User: The target is the curli assembly protein CsgC from Paracoccaceae.

Target sequence: MPSCAKLGTGVLAGLIAGTVACADDSPVSTIELTRLDGALRIEGFVSGGTGEATARLEIQHSGSGGNMTTRQARTLMLQQGARFSVASTQINFDTTSTLAVDLVVEAADGIVAHSQTRITREAD

Starting binder: MEIIIDGDFNEVEIIVKLGKKKFKIKLKNKDKGKPKTVKLKFPKDDDNPKESIEKVPGVEVEFEELN

Model: All structures and binding changes here are computed, not measured, and reflect how a structure prediction model rates each variant's interface.

User: What do M1Q and I3Q do in the binder's first strand?

Model: The design ranks worse than the starting sequence, which stays the parent. M1 lies against the target's G66 and M68, and I3 against its M68, T89 and I91. With glutamines there, the model cannot place the binder reliably, perhaps because polar amides suit this largely hydrophobic patch poorly.

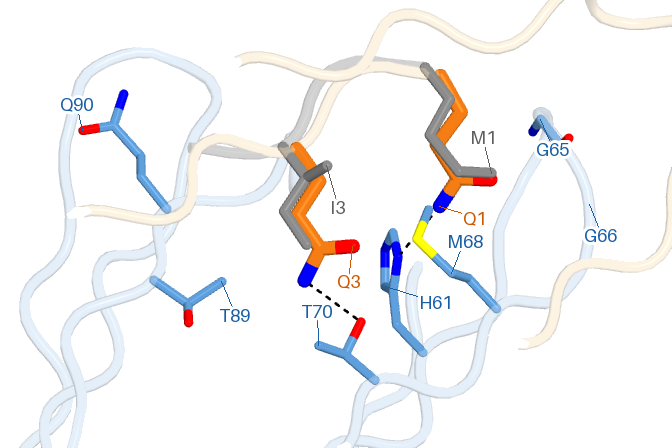
M1Q and I3Q near target G66, M68 and T89, with old side chains gray, new ones orange and target residues blue. These views use one predicted model apiece and draw its polar contacts as dashes; the discussion ignores those that don't recur across predictions.

User: What about D6L, further along that strand?

Model: It is less likely to bind, by the model. D6 pairs backbone to backbone with the target's S88, and with leucine the binding position becomes uncertain. A larger, nonpolar side chain may fit badly beside that serine.

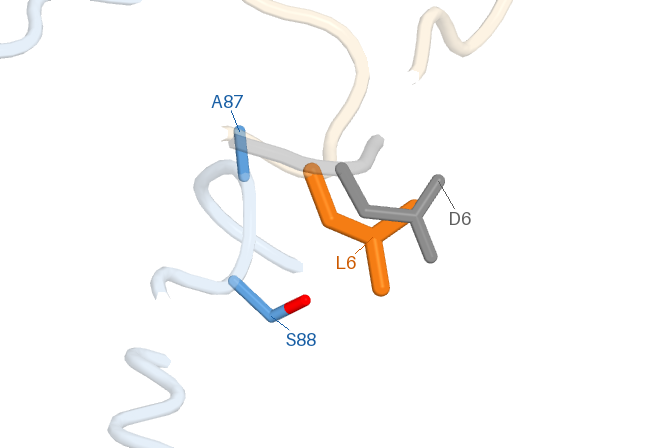
D6L laid onto the earlier design's pose, beside target A87 and S88.

User: And D6T with N10D and I14T?

Model: This combination ranks far better and becomes the parent sequence. In the second strand, D10 keeps the asparagine's hydrogen bonds to the backbone of target A73 and T75, adds one to the T75 side chain, and settles against A73 and R74, whose positive charge plausibly favors an acid. T6 retains the pairing with target S88, and T14 still meets target M68 and T70, though I5 eases away from target T89. No single mutation can take the credit.

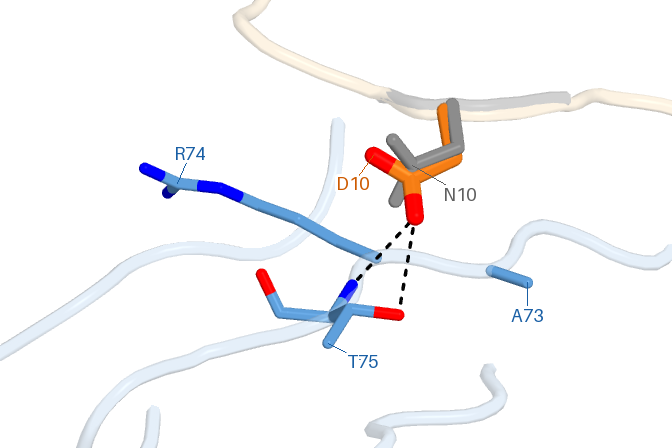
N10D beside target A73, R74 and T75.

User: How do E11Y, T14R and K17Y fare?

Model: They are predicted to destabilize the complex greatly, leaving no dependable pose. In the parent sequence, E11 and K17 bond through their backbones to target A73 and N67. Arginine may be too long for T14's place against target M68 and T70, but the tyrosines could also be responsible.

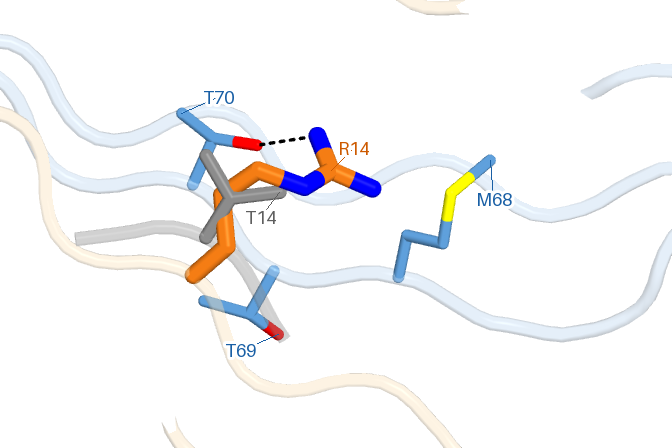
T14R beside target M68, T69 and T70.

User: What happens with I4S, D8W and I15V?

Model: The design ranks far worse, and its placement is unreliable. I4 and I15 pair with the backbone of target Q90 and T69, and I4 also rests against Q90. Serine offers less surface for that contact, while tryptophan cannot make D8's salt bridge to target R74. Either loss could contribute.

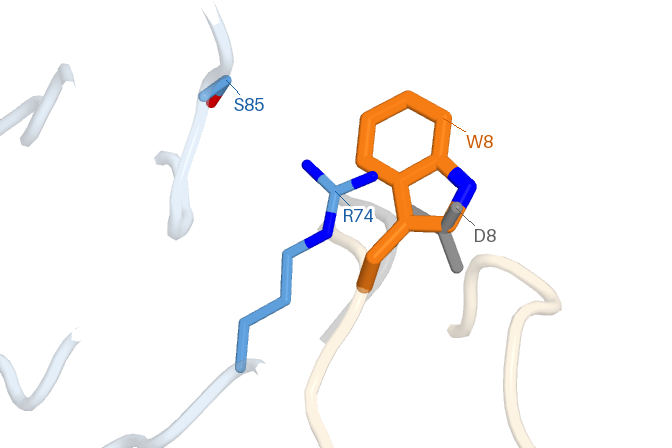
D8W with target R74 and S85.

User: Next, I5Q, G7H and D10L?

Model: By the model, this design is much less likely to bind, and it finds no convincing position. I5 and G7 only graze the target around A87. Leucine lacks D10's charge and its ability to hydrogen-bond to target T75 through a side chain, a plausible cost that cannot be separated from the other mutations.

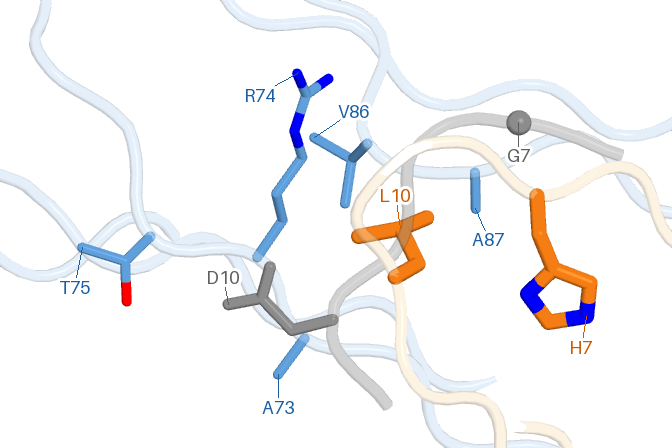
D10L and G7H near target R74, T75 and A87.

User: What about D10E with K17I?

Model: The pair ranks worse. E10 keeps the hydrogen bonds to target A73 and T75, but leans against R74 and T75 instead of A73 and R74. I17 preserves the backbone bond to target N67, while the binder's F9 loses contact with target A87. The longer acid may fit less neatly, though K17I could matter too.

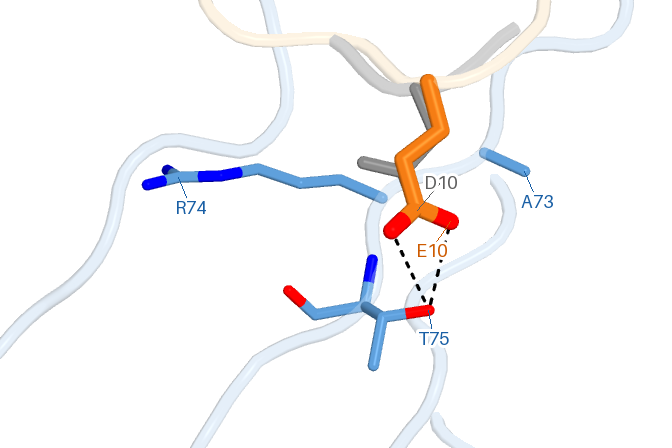
D10E beside target A73, R74 and T75.

User: And D8I with E11H?

Model: A large destabilization of the complex is predicted. I8 still touches target R74, but the salt bridge and hydrogen bond are gone. H11 keeps its backbone bond to target A73 and now lies against that residue, as D10 ceases to. Both mutations remove an acid near R74, so weaker charge attraction is a reasonable explanation.

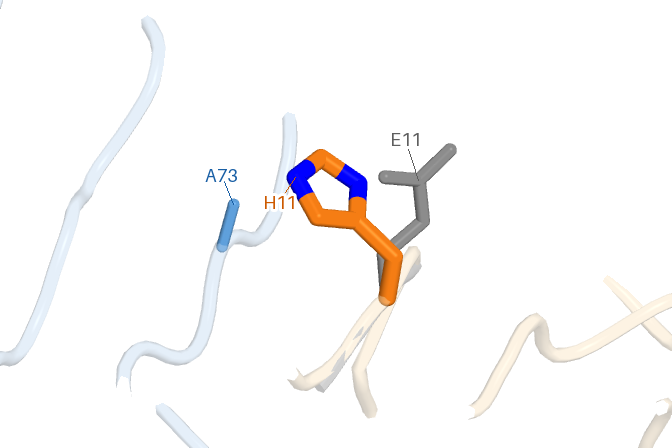
E11H beside target A73.

User: What does V16I do alone?

Model: It ranks about the same, and the parent sequence stays. V16 only brushes target N67 and M68. The longer isoleucine reaches M68 more fully, with no evident benefit.

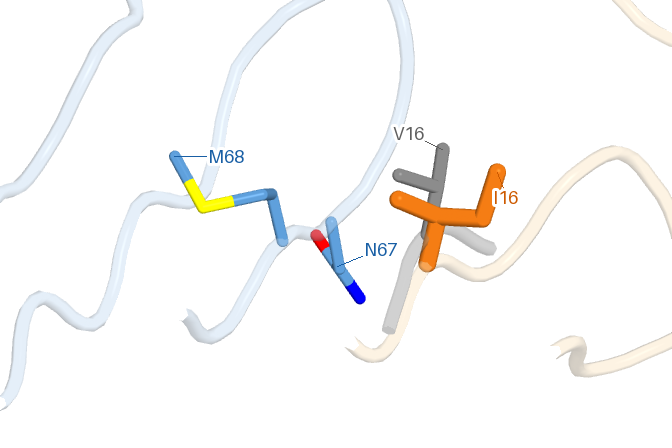
V16I near target N67 and M68.

User: How about I15A next door?

Model: The model finds it far less likely to bind and cannot settle on a pose. I15 bonds to target T69 through its backbone, which alanine could also do, so the contacts do not explain the drop. So small a side chain may support the strand poorly.

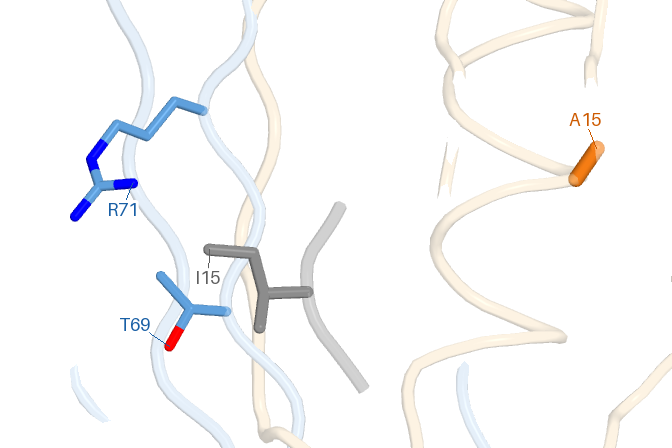
I15A laid onto the earlier design's pose, near target T69 and R71.

User: What comes of E2D, I4L and T14I?

Model: Together they rank far worse. D2 pairs backbone to backbone with target N92, where E2 already makes a hydrogen bond. L4 keeps its backbone bond to target Q90 but no longer rests against it. I14 meets target M68 and T70 as threonine does, and D10 slips off target A73. The looser fit at Q90 or the missing hydroxyl at binder position 14 may be the cost.

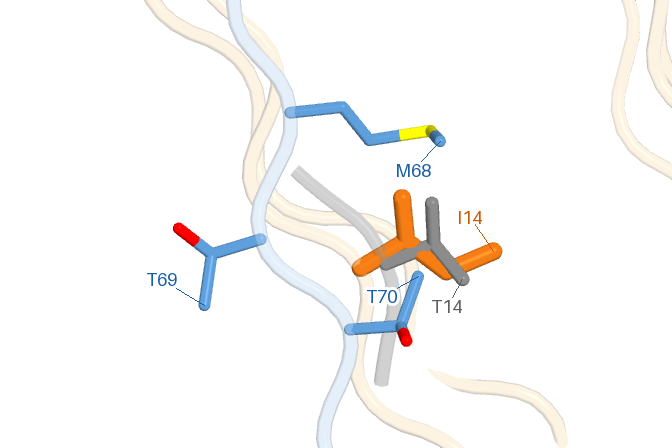
T14I beside target M68, T69 and T70.

User: And V12A in the second strand?

Model: It is predicted to destabilize the complex substantially. Alanine still touches target Q72, as valine does, but the binder shifts, and its F9 and D10 lose their packing with target A87 and A73. Valine's branched side chain, well suited to strands, probably helps seat this stretch.

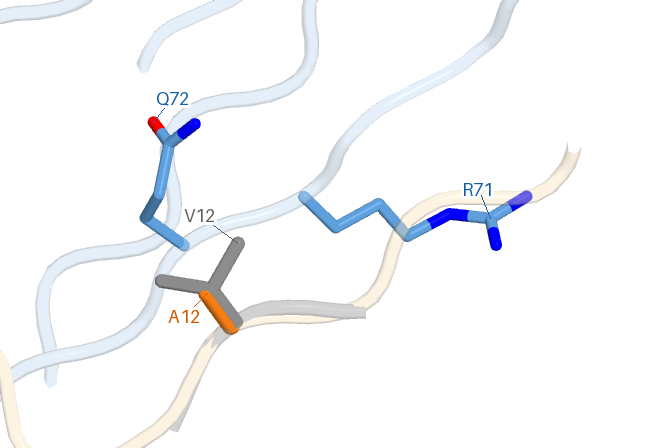
V12A beside target R71 and Q72.

User: What about the charge reversal E13K?

Model: That design ranks far worse. The backbone bond to target R71 survives, so the contacts show little change. Charge is the likely reason: lysine would repel the arginine, whereas glutamate forms a salt bridge with it in the starting design.

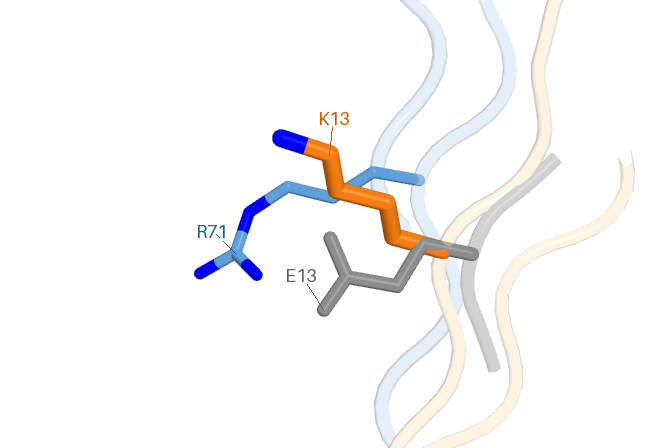
E13K beside target R71.

User: How does V12R do?

Model: Binding is much less likely, by the model, and the pose is uncertain. A long, charged side chain replaces the compact valine against target Q72. Taken with V12A, this suggests a site that wants a medium-sized hydrophobic residue.

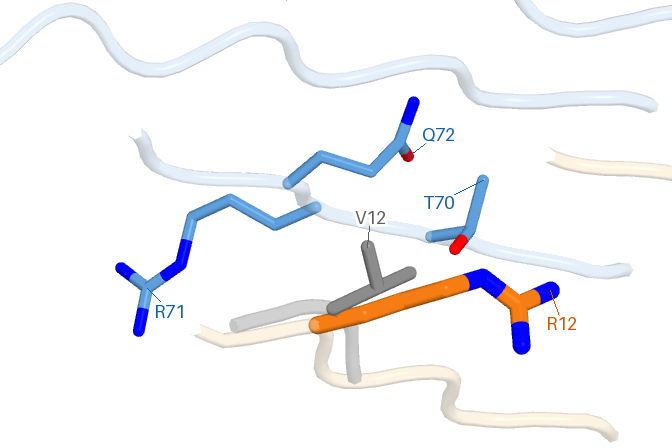
V12R beside target T70, R71 and Q72.

User: And K17H?

Model: The ranking is essentially unchanged, so the parent sequence stands. Histidine keeps lysine's backbone bond to target N67, although F9 loses touch with target A87. Position 17 seems to contribute mainly through its backbone.

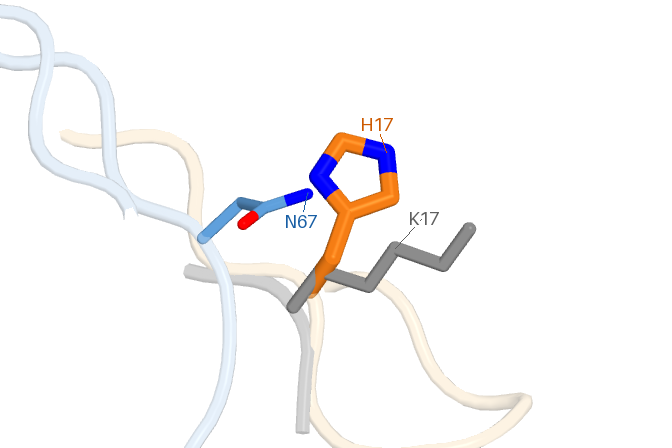
K17H beside target N67.

User: What does I5Q do by itself?

Model: It is predicted to destabilize the complex considerably. Where I5 only skims the target, glutamine hydrogen-bonds to target Q72 and T89 and lies against T89. E2 also gains backbone pairing with target N92, while D10 loses packing with target A73. The added bonds may not repay the cost of shielding a polar group from water, or of losing a hydrophobic residue that supports the binder's fold.

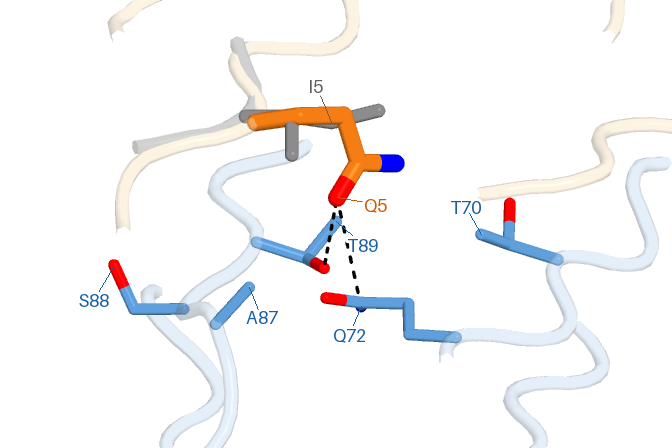
I5Q among target Q72, A87, S88 and T89.

User: And E2D by itself?

Model: It ranks better and joins the parent sequence. Aspartate is a shorter acid that keeps the same hydrogen bond to target N92, so the contacts do not account for the gain. The result suggests that I4L, T14I or both lie behind the earlier drop with E2D.

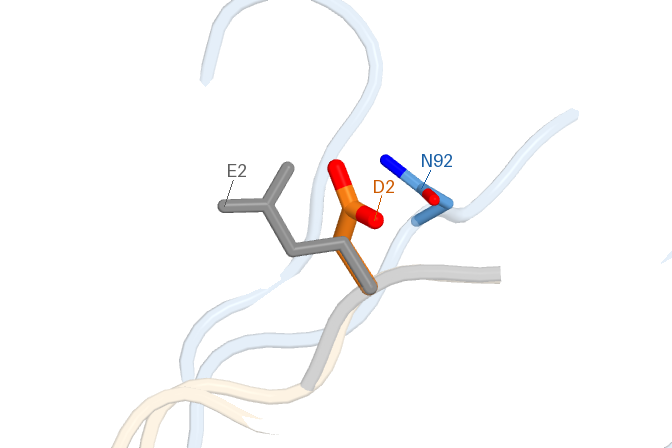
E2D beside target N92.

User: What about I15N with V16I?

Model: The pair is predicted to stabilize the complex, and both mutations carry forward. N15 keeps the backbone bond to target T69, and I16, like valine, only grazes target N67 and M68. Elsewhere, T14 gains a hydrogen bond to target T70, and the binder's K32 comes near the like-charged target R74. V16I alone makes little difference in the earlier parent sequence, which points to N15 or the combination, perhaps acting through the new T14 bond.

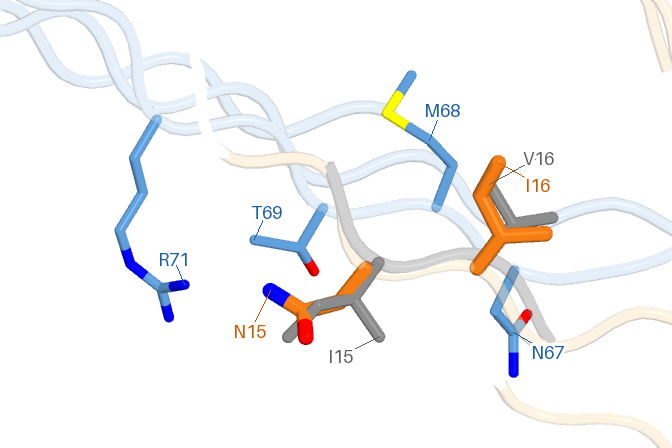
I15N and V16I near target N67, M68, T69 and R71.

User: What does K32E do, in a binder loop?

Model: It ranks far worse, so lysine stays. The mutation removes the like-charge approach to target R74, and D8 now rests against that arginine, but E32 makes no lasting contact with the target. The contacts do not explain the drop; K32 may matter within the binder itself.

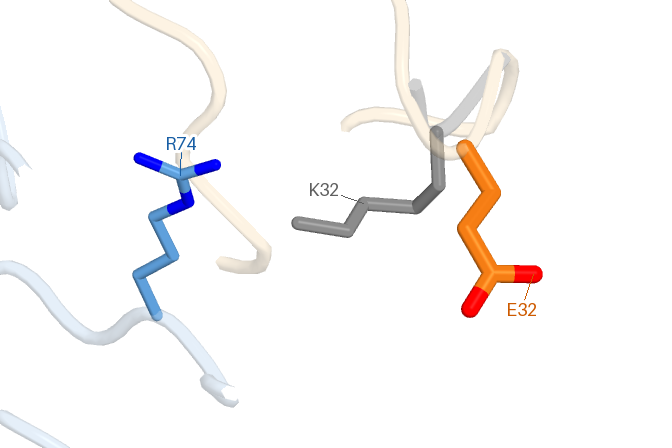
K32E with target R74.

User: Which design is best overall, and what does this target want?

Model: The best carries E2D, D6T, N10D, I14T, I15N and V16I. It ranks far better than the start, and the model is confident in its interface.

Final sequence: MDIIITGDFDEVETNIKLGKKKFKIKLKNKDKGKPKTVKLKFPKDDDNPKESIEKVPGVEVEFEELN

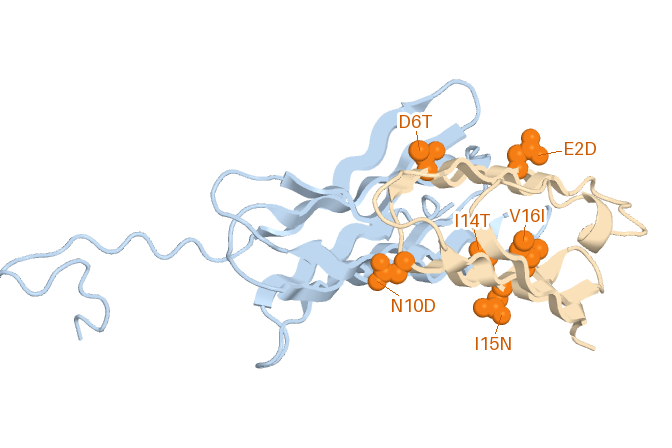
The whole final complex, with the target pale blue, the binder pale orange and side chains that differ from the start as orange spheres.

The predictions favor a binder that pairs with two target strands. Binder positions 2, 4 and 6 bond to the backbone of target N92, Q90 and S88, while positions 10, 11, 13, 15 and 17 follow the target from A73 to N67.

They favor acids at binder positions 8, 10 and 13, facing target R74, T75 and R71, and aspartate at 2. Hydrophobic M1 and I3 cover target M68 and its neighbors, I4 rests against target Q90, and V12 fits against target Q72. The best design also has threonine at 6 and 14, the latter bonding to target T70, and N15 alongside I16.

The predictions argue against leucine at 6, glutamine at 5, alanine or arginine at 12, lysine at 13, alanine at 15 and glutamate at 32. Preferences at 1, 3, 4, 8, 10 and 14 are less certain, because those positions change only in combinations.